Designing a minibinder against ribosome-binding factor A

The target was ribosome-binding factor A from the FCB group of bacteria.

Target sequence: MTEHDLPKVKDVIEQTLRERCGDVFELIAVRPDFDQYGDEILVIKAIFNEDRLGAQRTSGLIRHLRPKLAEVGTEAFPIISFIAKSELRDRDLEAFRSY

Starting binder sequence: GISLEEAYKILIYLGKLQGLEEEVIPIAEEVIKILKEKGVTEVSKDKVALLYSQIEQVVESKNKEAAMKPLKEYIDIRFN

Predicted starting complex, target first:
């Protein structure tokens, strides 16, 4: 995946997360990376500002997201970490902003 | 909080609702094993829901090992 494609990929991820989970994210950080076998992945940190994010809101998310990523030209597998802002140090939050 | 045994049952039930029960079982067992090794005895239901989302991600992955790394990191950060 090229740097030119990353803005489109970030937009798809943000739109999908907000559509399925609501407007609850303070930060959605996306970084392309490779797994140990050289296959592309997307490291996603989704920082939410509520006390909880129930399984009903996040269930089936990968199956919904992957076709949309394919539409914008990537087969990279999305790996999403959902993190409550209240459980995150300021240092960690700033690190994710630099993705 | 709920016991790890109850957390395991909830993880399997959530997998069953998604039609992924058989695939969730081995991953949920690994998660419970990791929690036991860290000395965790109870988990909030909110954290069980987040654990389920991470487990489902592993289930959907073409590379279980790669998807397991973020799950293990999440556990280290949230259950240390």

Every structure and binding outcome here was predicted by computer, and none was measured.

Mutant 1. The binder was changed by p.Gln18Leu, at a helix 1 glutamine that hydrogen-bonded to the target's Arg63. The predicted result was weaker binding, so the starting design stayed. The mutant could not be placed reliably on the target. Leucine cannot accept a hydrogen bond from arginine, which may explain the loss.

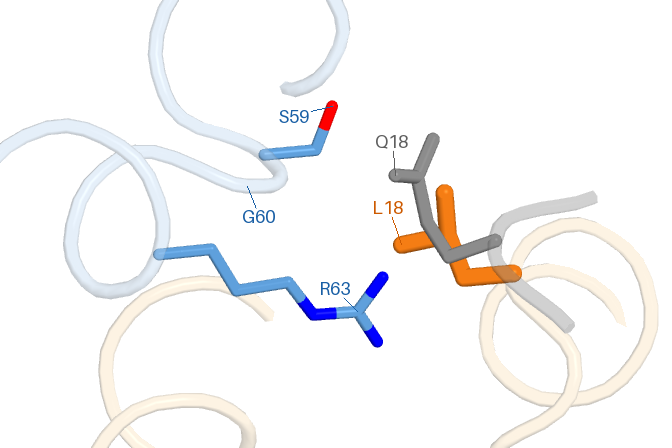
The p.Gln18Leu site near the target's Ser59, Gly60 and Arg63, with the old side chain gray, the new one orange and target residues blue. The close-ups each come from a single predicted structure, whose polar contacts are dashed; some don't hold up in repeat predictions, and the text doesn't count them.

Mutant 2. Next came p.Glu56Asn in helix 3, where glutamate lay against the target's Ser59 and hydrogen-bonded to the backbone of Gly60. Binding was predicted to be looser than for the starting design, and no dependable bound structure emerged. Asparagine is shorter and uncharged, so it may have been a poorer partner for that backbone.

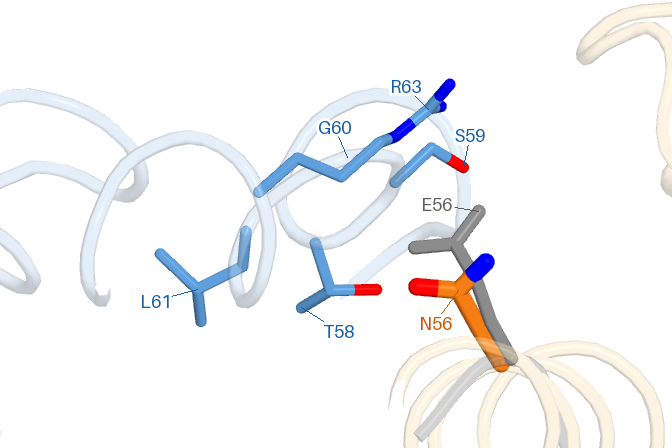
The p.Glu56Asn mutant laid onto the earlier design's pose, beside target residues Thr58 to Leu61 and Arg63.

Mutant 3. The substitution p.Gln54Phe replaced a helix 3 glutamine that hydrogen-bonded to the backbone of the target's Ile80. Predicted affinity improved, making this the best design so far. The ring settled against the target's Ser81 and Phe82, and binder Ser53 gained a hydrogen bond to target Thr58. Covering this strand with a broad nonpolar side chain apparently outweighed losing the glutamine's bond and the salt bridges to target Arg52 and Lys45.

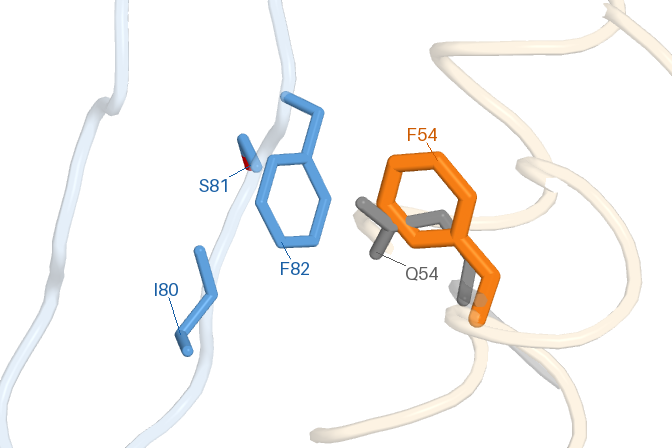
The p.Gln54Phe site with the target's Ile80, Ser81 and Phe82.

Mutant 4. In helix 4, p.Ala66Thr changed an alanine that only grazed the target's Asp35, Gln36 and Ile79. Stronger binding followed in the prediction, and the substitution was kept. Threonine hydrogen-bonded to target Asp35 and pressed against it and Ile41, while binder Lys62 picked up a salt bridge to target Asp39. With both a hydroxyl and a methyl group, threonine seemed well matched to this partly acidic, partly nonpolar spot.

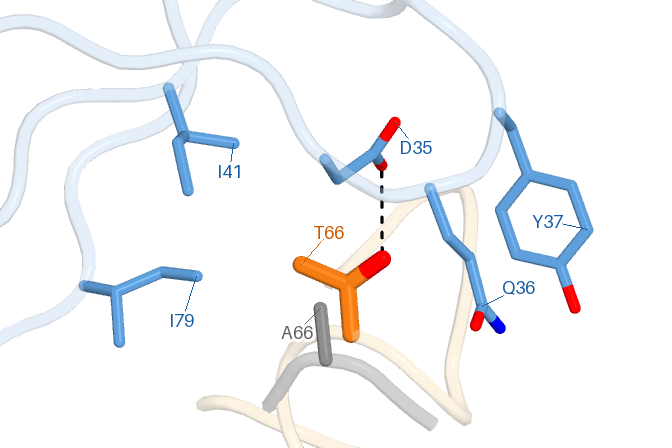
The p.Ala66Thr site with the target's Asp35, Gln36, Tyr37, Ile41 and Ile79.

Mutant 5. With p.Glu60Tyr, helix 3 gave up a glutamate that rested on the target's Ile62 and Arg63 and formed a salt bridge with the latter. The mutant was predicted to bind more loosely than the best design so far and was dropped. Tyrosine contacted target Ile62 and Phe77, but this nonpolar packing probably could not repay the lost charge pair. The binder's bonds to target Asp39 also disappeared.

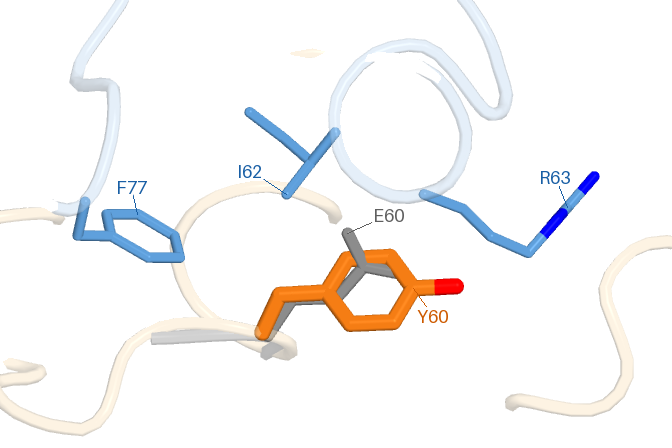
The p.Glu60Tyr site with the target's Ile62, Arg63 and Phe77.

Mutant 6. The same glutamate, partner to the target's Arg63, was replaced in p.Glu60Ser. Predicted affinity fell sharply, and Glu60 stayed. Serine touched only target Phe77, and binder Leu14 and Glu56 lost their packing against the target. Giving up both the charge and the contact with target Ile62 may explain why serine fared worse than tyrosine.

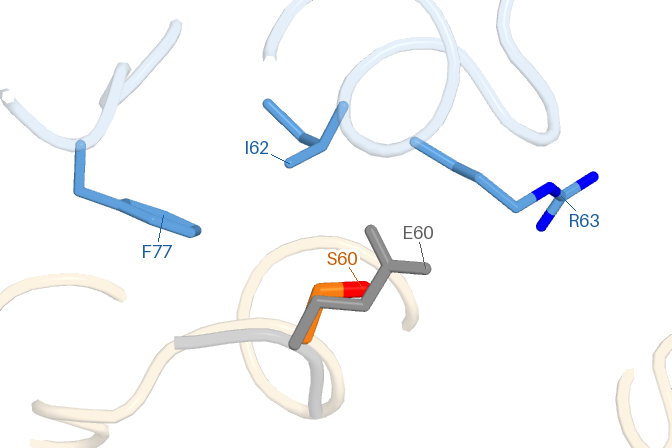
The p.Glu60Ser site with the target's Ile62, Arg63 and Phe77.

Mutant 7. The binder next received p.Glu65Asn, at a helix 4 glutamate that hydrogen-bonded to the target's Gln36 and Tyr37. The computed effect was stronger binding, giving a new best design so far. Asparagine kept the bond to Tyr37 and also nestled against that residue, although some contacts elsewhere faded. A short, neutral amide may sit more comfortably than a carboxylate on a loop flanked by the target's Asp35 and Asp39.

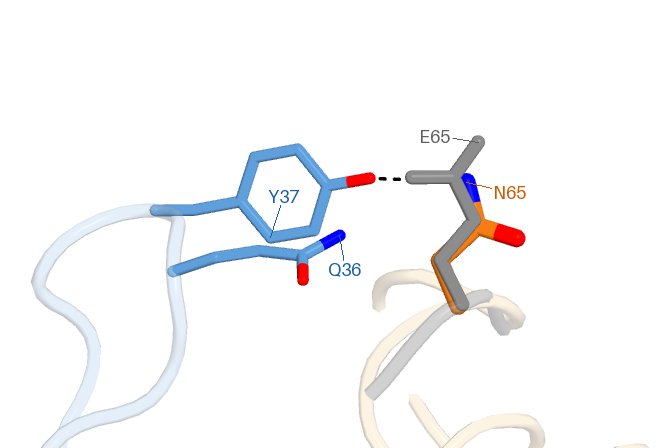
The p.Glu65Asn site with the target's Gln36 and Tyr37.

Mutant 8. Then p.Asn65Leu swapped out that asparagine, which both touched and hydrogen-bonded to the target's Tyr37. Binding was expected to be much looser than for the best design so far, so Asn65 remained. Leucine merely brushed target Gln36, and binder Lys62 and Thr66 lost their bonds to target Asp39 and Asp35. Leucine is close to asparagine in size, which suggests that the polar amide was what mattered.

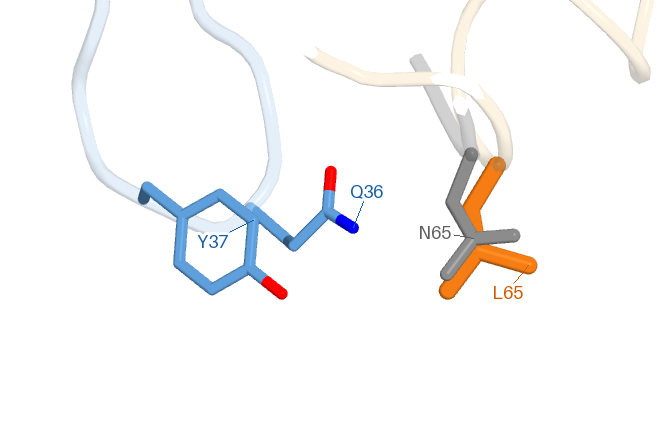
The p.Asn65Leu site with the target's Gln36 and Tyr37.

Mutant 9. The substitution p.Glu60Arg reversed the charge of the glutamate that paired with the target's Arg63 and by now touched both Ile62 and Phe77 as well. Predicted affinity was badly compromised, and the mutant was set aside. Arginine contacted the same target residues but brought its positive charge close to Arg63. With the packing partners unchanged, trading attraction for repulsion was the likely cause.

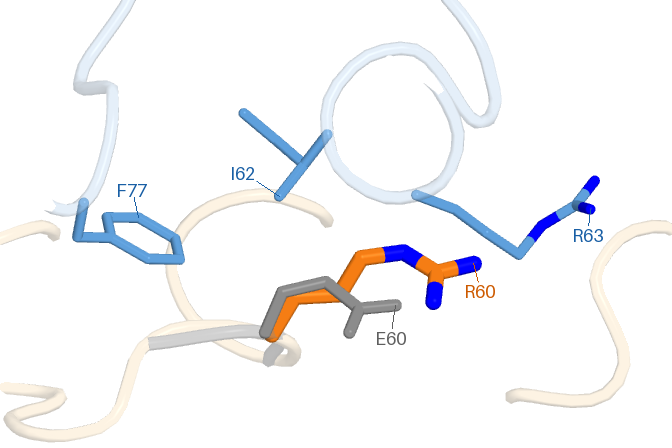
The p.Glu60Arg site with the target's Ile62, Arg63 and Phe77.

Mutant 10. The binder was changed by p.Glu60Lys, again at the glutamate salt-bridged to the target's Arg63. What followed was a large predicted loss of binding, and Glu60 was retained. No trustworthy placement was found, so there were no new contacts to read. The result fitted the idea that this position needs a negative charge opposite Arg63.

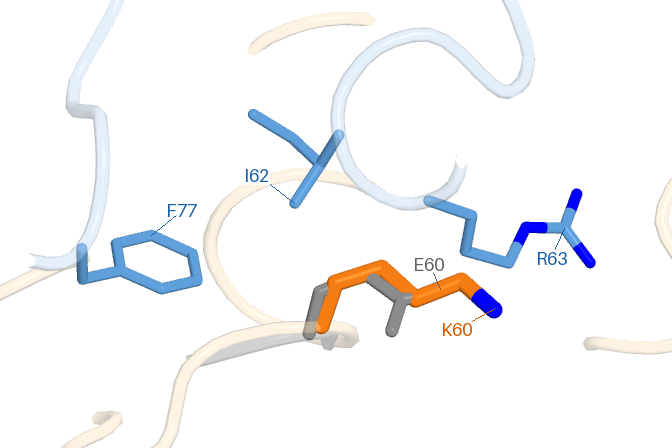
The p.Glu60Lys mutant laid onto the earlier design's pose, beside the target's Ile62, Arg63 and Phe77.

Mutant 11. In helix 3, p.Tyr52Val replaced a tyrosine that made only glancing contact with the target's Ser59. The mutant was predicted to bind more loosely than the best design so far and was not kept. Valine made no consistent target contact, while binder Gln18 and Glu56 gained hydrogen bonds to Ser59. The contacts did not explain the decline, though valine is generally less at home in a helix.

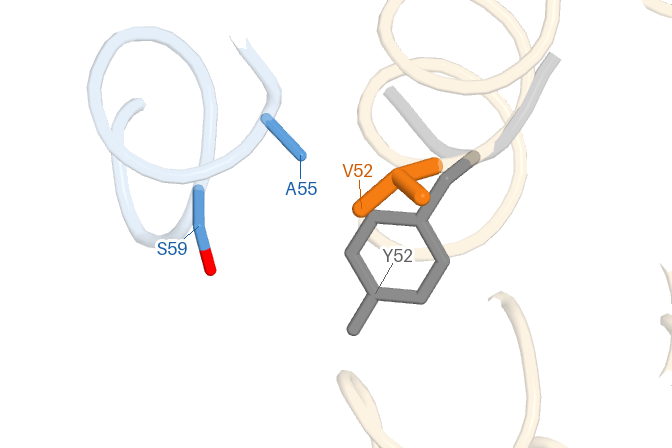
The p.Tyr52Val site with the target's Ala55 and Ser59.

Mutant 12. Next, p.Phe54Thr removed the binder ring that lay on the target's Ser81. Computed affinity dropped, so Phe54 stayed. Threonine scarcely reached target Ile80, and binder Ser53 lost its contact with target Phe82. Since phenylalanine had now outperformed both glutamine and threonine, a large nonpolar surface seemed to suit this strand better than a polar group.

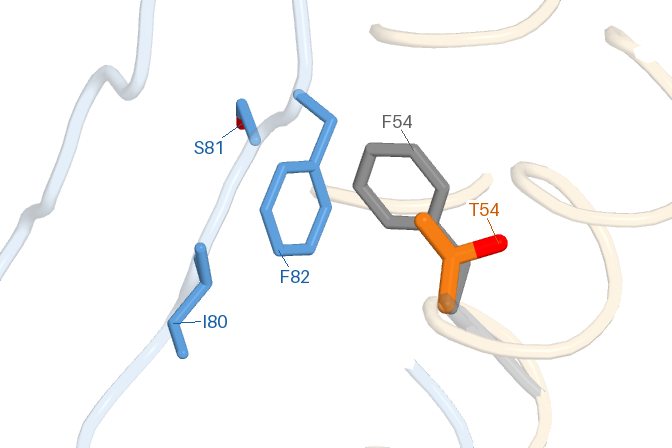
The p.Phe54Thr site with the target's Ile80, Ser81 and Phe82.

Mutant 13. The substitution p.Glu56Met returned to the glutamate that touched the target's Ser59 and bonded to the Gly60 backbone. The predicted consequence was much weaker binding, with no reliable bound arrangement, and it was discarded. Methionine has the length but lacks the carboxylate. Together with the asparagine result, this suggested that neither length nor polarity alone was enough.

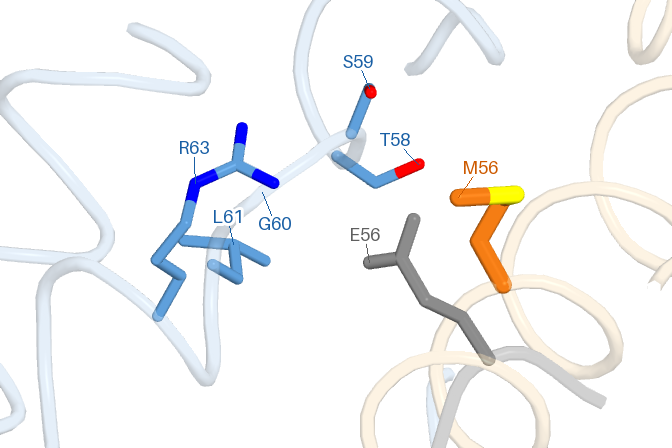
The p.Glu56Met mutant beside target residues Thr58 to Leu61 and Arg63.

Mutant 14. With p.Asn65His, a polar ring replaced the amide that touched and hydrogen-bonded to the target's Tyr37. Binding was predicted to be far looser than for the best design so far, leaving Asn65 in place. Histidine still leaned on Tyr37 but made no hydrogen bond to it. As with leucine, losing that bond may have been costly, and the ring perhaps held its polar atoms at the wrong angle.

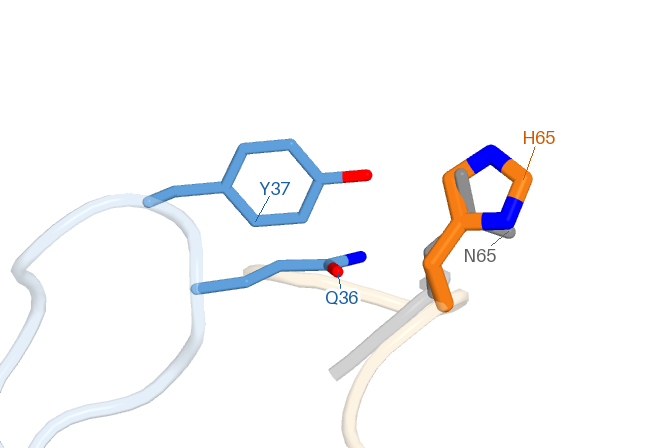
The p.Asn65His site with the target's Gln36 and Tyr37.

Mutant 15. In the loop between helices 3 and 4, p.Lys62Glu reversed the charge of a lysine paired with the target's Asp39. Modelled affinity declined, and Lys62 was kept. Glutamate found a different partner in target Arg66, while binder Glu60 lost contact with target Phe77. The new salt bridge was apparently worth less than the old one, perhaps because it added negative charge near an acidic stretch of the target.

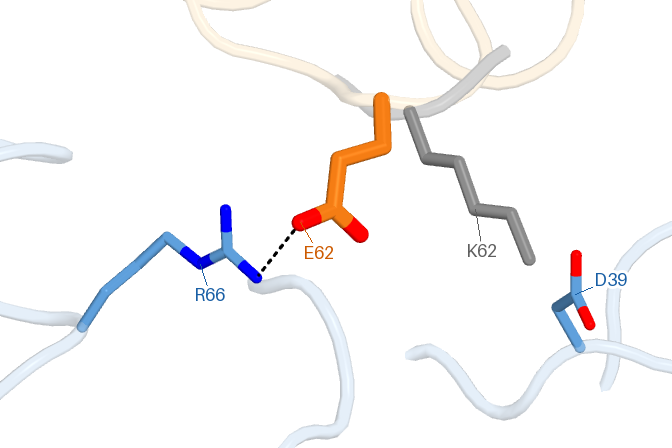
The p.Lys62Glu site with the target's Asp39 and Arg66.

Mutant 16. The same binder loop was changed by p.Ser61Ala, at a serine resting on the target's Phe77. Stronger binding was predicted, and this became the best design so far. Alanine kept the Phe77 contact, probably suiting the ring better without a hydroxyl. Elsewhere, binder Phe54 reached target Ile79, and binder Tyr74 met target Ser81 and hydrogen-bonded to the Phe82 backbone, so a subtle reseating may also have helped.

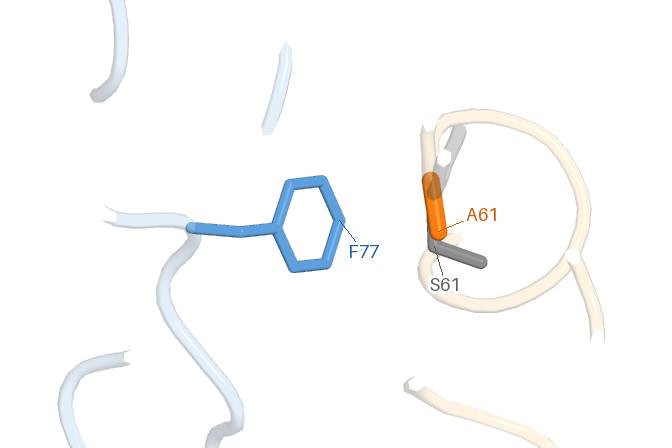
The p.Ser61Ala site with the target's Phe77.

Mutant 17. The substitution p.Thr66Met replaced the threonine that touched and hydrogen-bonded to the target's Asp35. The mutant was expected to bind much more loosely than the best design so far and was dropped. Methionine contacted target Asp35 and Ile41 without the hydrogen bond, and the binder's salt bridges to target Asp39 and Glu87 vanished. As both alanine and methionine trailed threonine, the hydroxyl probably mattered more than bulk.

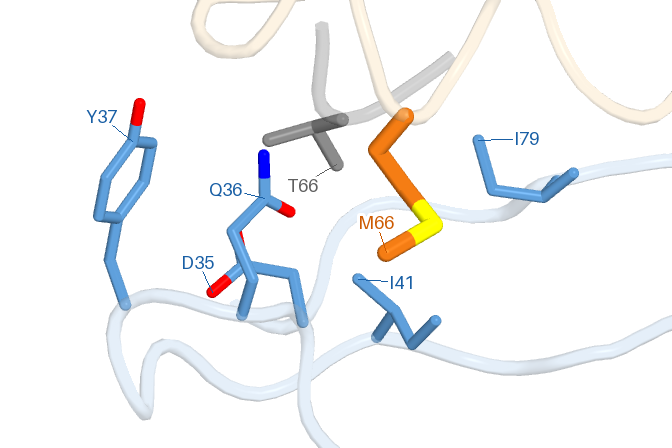
The p.Thr66Met site with the target's Asp35, Gln36, Tyr37, Ile41 and Ile79.

The best design overall was mutant 16, carrying p.Gln54Phe/p.Ser61Ala/p.Glu65Asn/p.Ala66Thr. It was predicted to bind far better than the starting design, with a confidently modelled interface.

Final binder sequence: GISLEEAYKILIYLGKLQGLEEEVIPIAEEVIKILKEKGVTEVSKDKVALLYSFIEQVVEAKNKNTAMKPLKEYIDIRFN

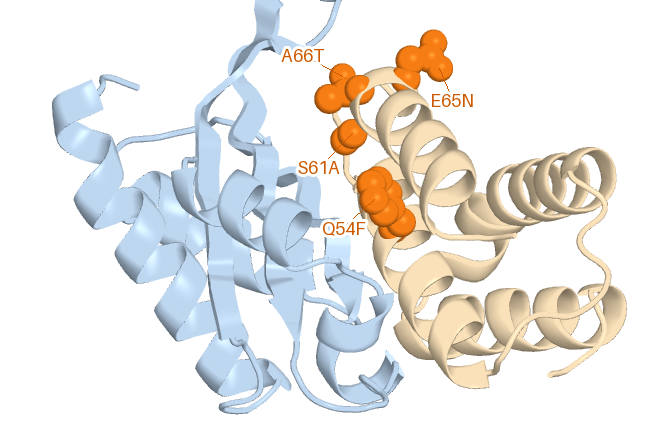
The whole final complex, with the target pale blue, the binder pale orange and the side chains that differ from the start as orange spheres.

So what does this target want from a binder? Around its Ser59, Gly60 and Arg63, the predictions favored keeping binder Gln18, Glu56 and Glu60, which supplied hydrogen bonds and an opposing charge. Along its Phe77 to Phe82 stretch, they favored nonpolar side chains: a large aromatic at binder position 54 and a small alanine at 61. Binder Leu50, Gln57, Pro70 and Tyr74 also contacted that stretch but were never varied. At the target's Asp35 to Asp39 segment, the preference was for lysine at binder position 62 and compact hydrogen-bonding residues at 65 and 66, namely asparagine and threonine.

The predictions argued against a positive or tiny side chain at binder position 60, a negative one at 62, and shrinking the aromatics at 52 and 54. They also disfavored nonpolar replacements at 18, 56, 65 and 66. Even a polar replacement could fall short, as asparagine did at 56 and histidine at 65, so the favored side chains appeared to need the right reach and shape as well as the right chemistry.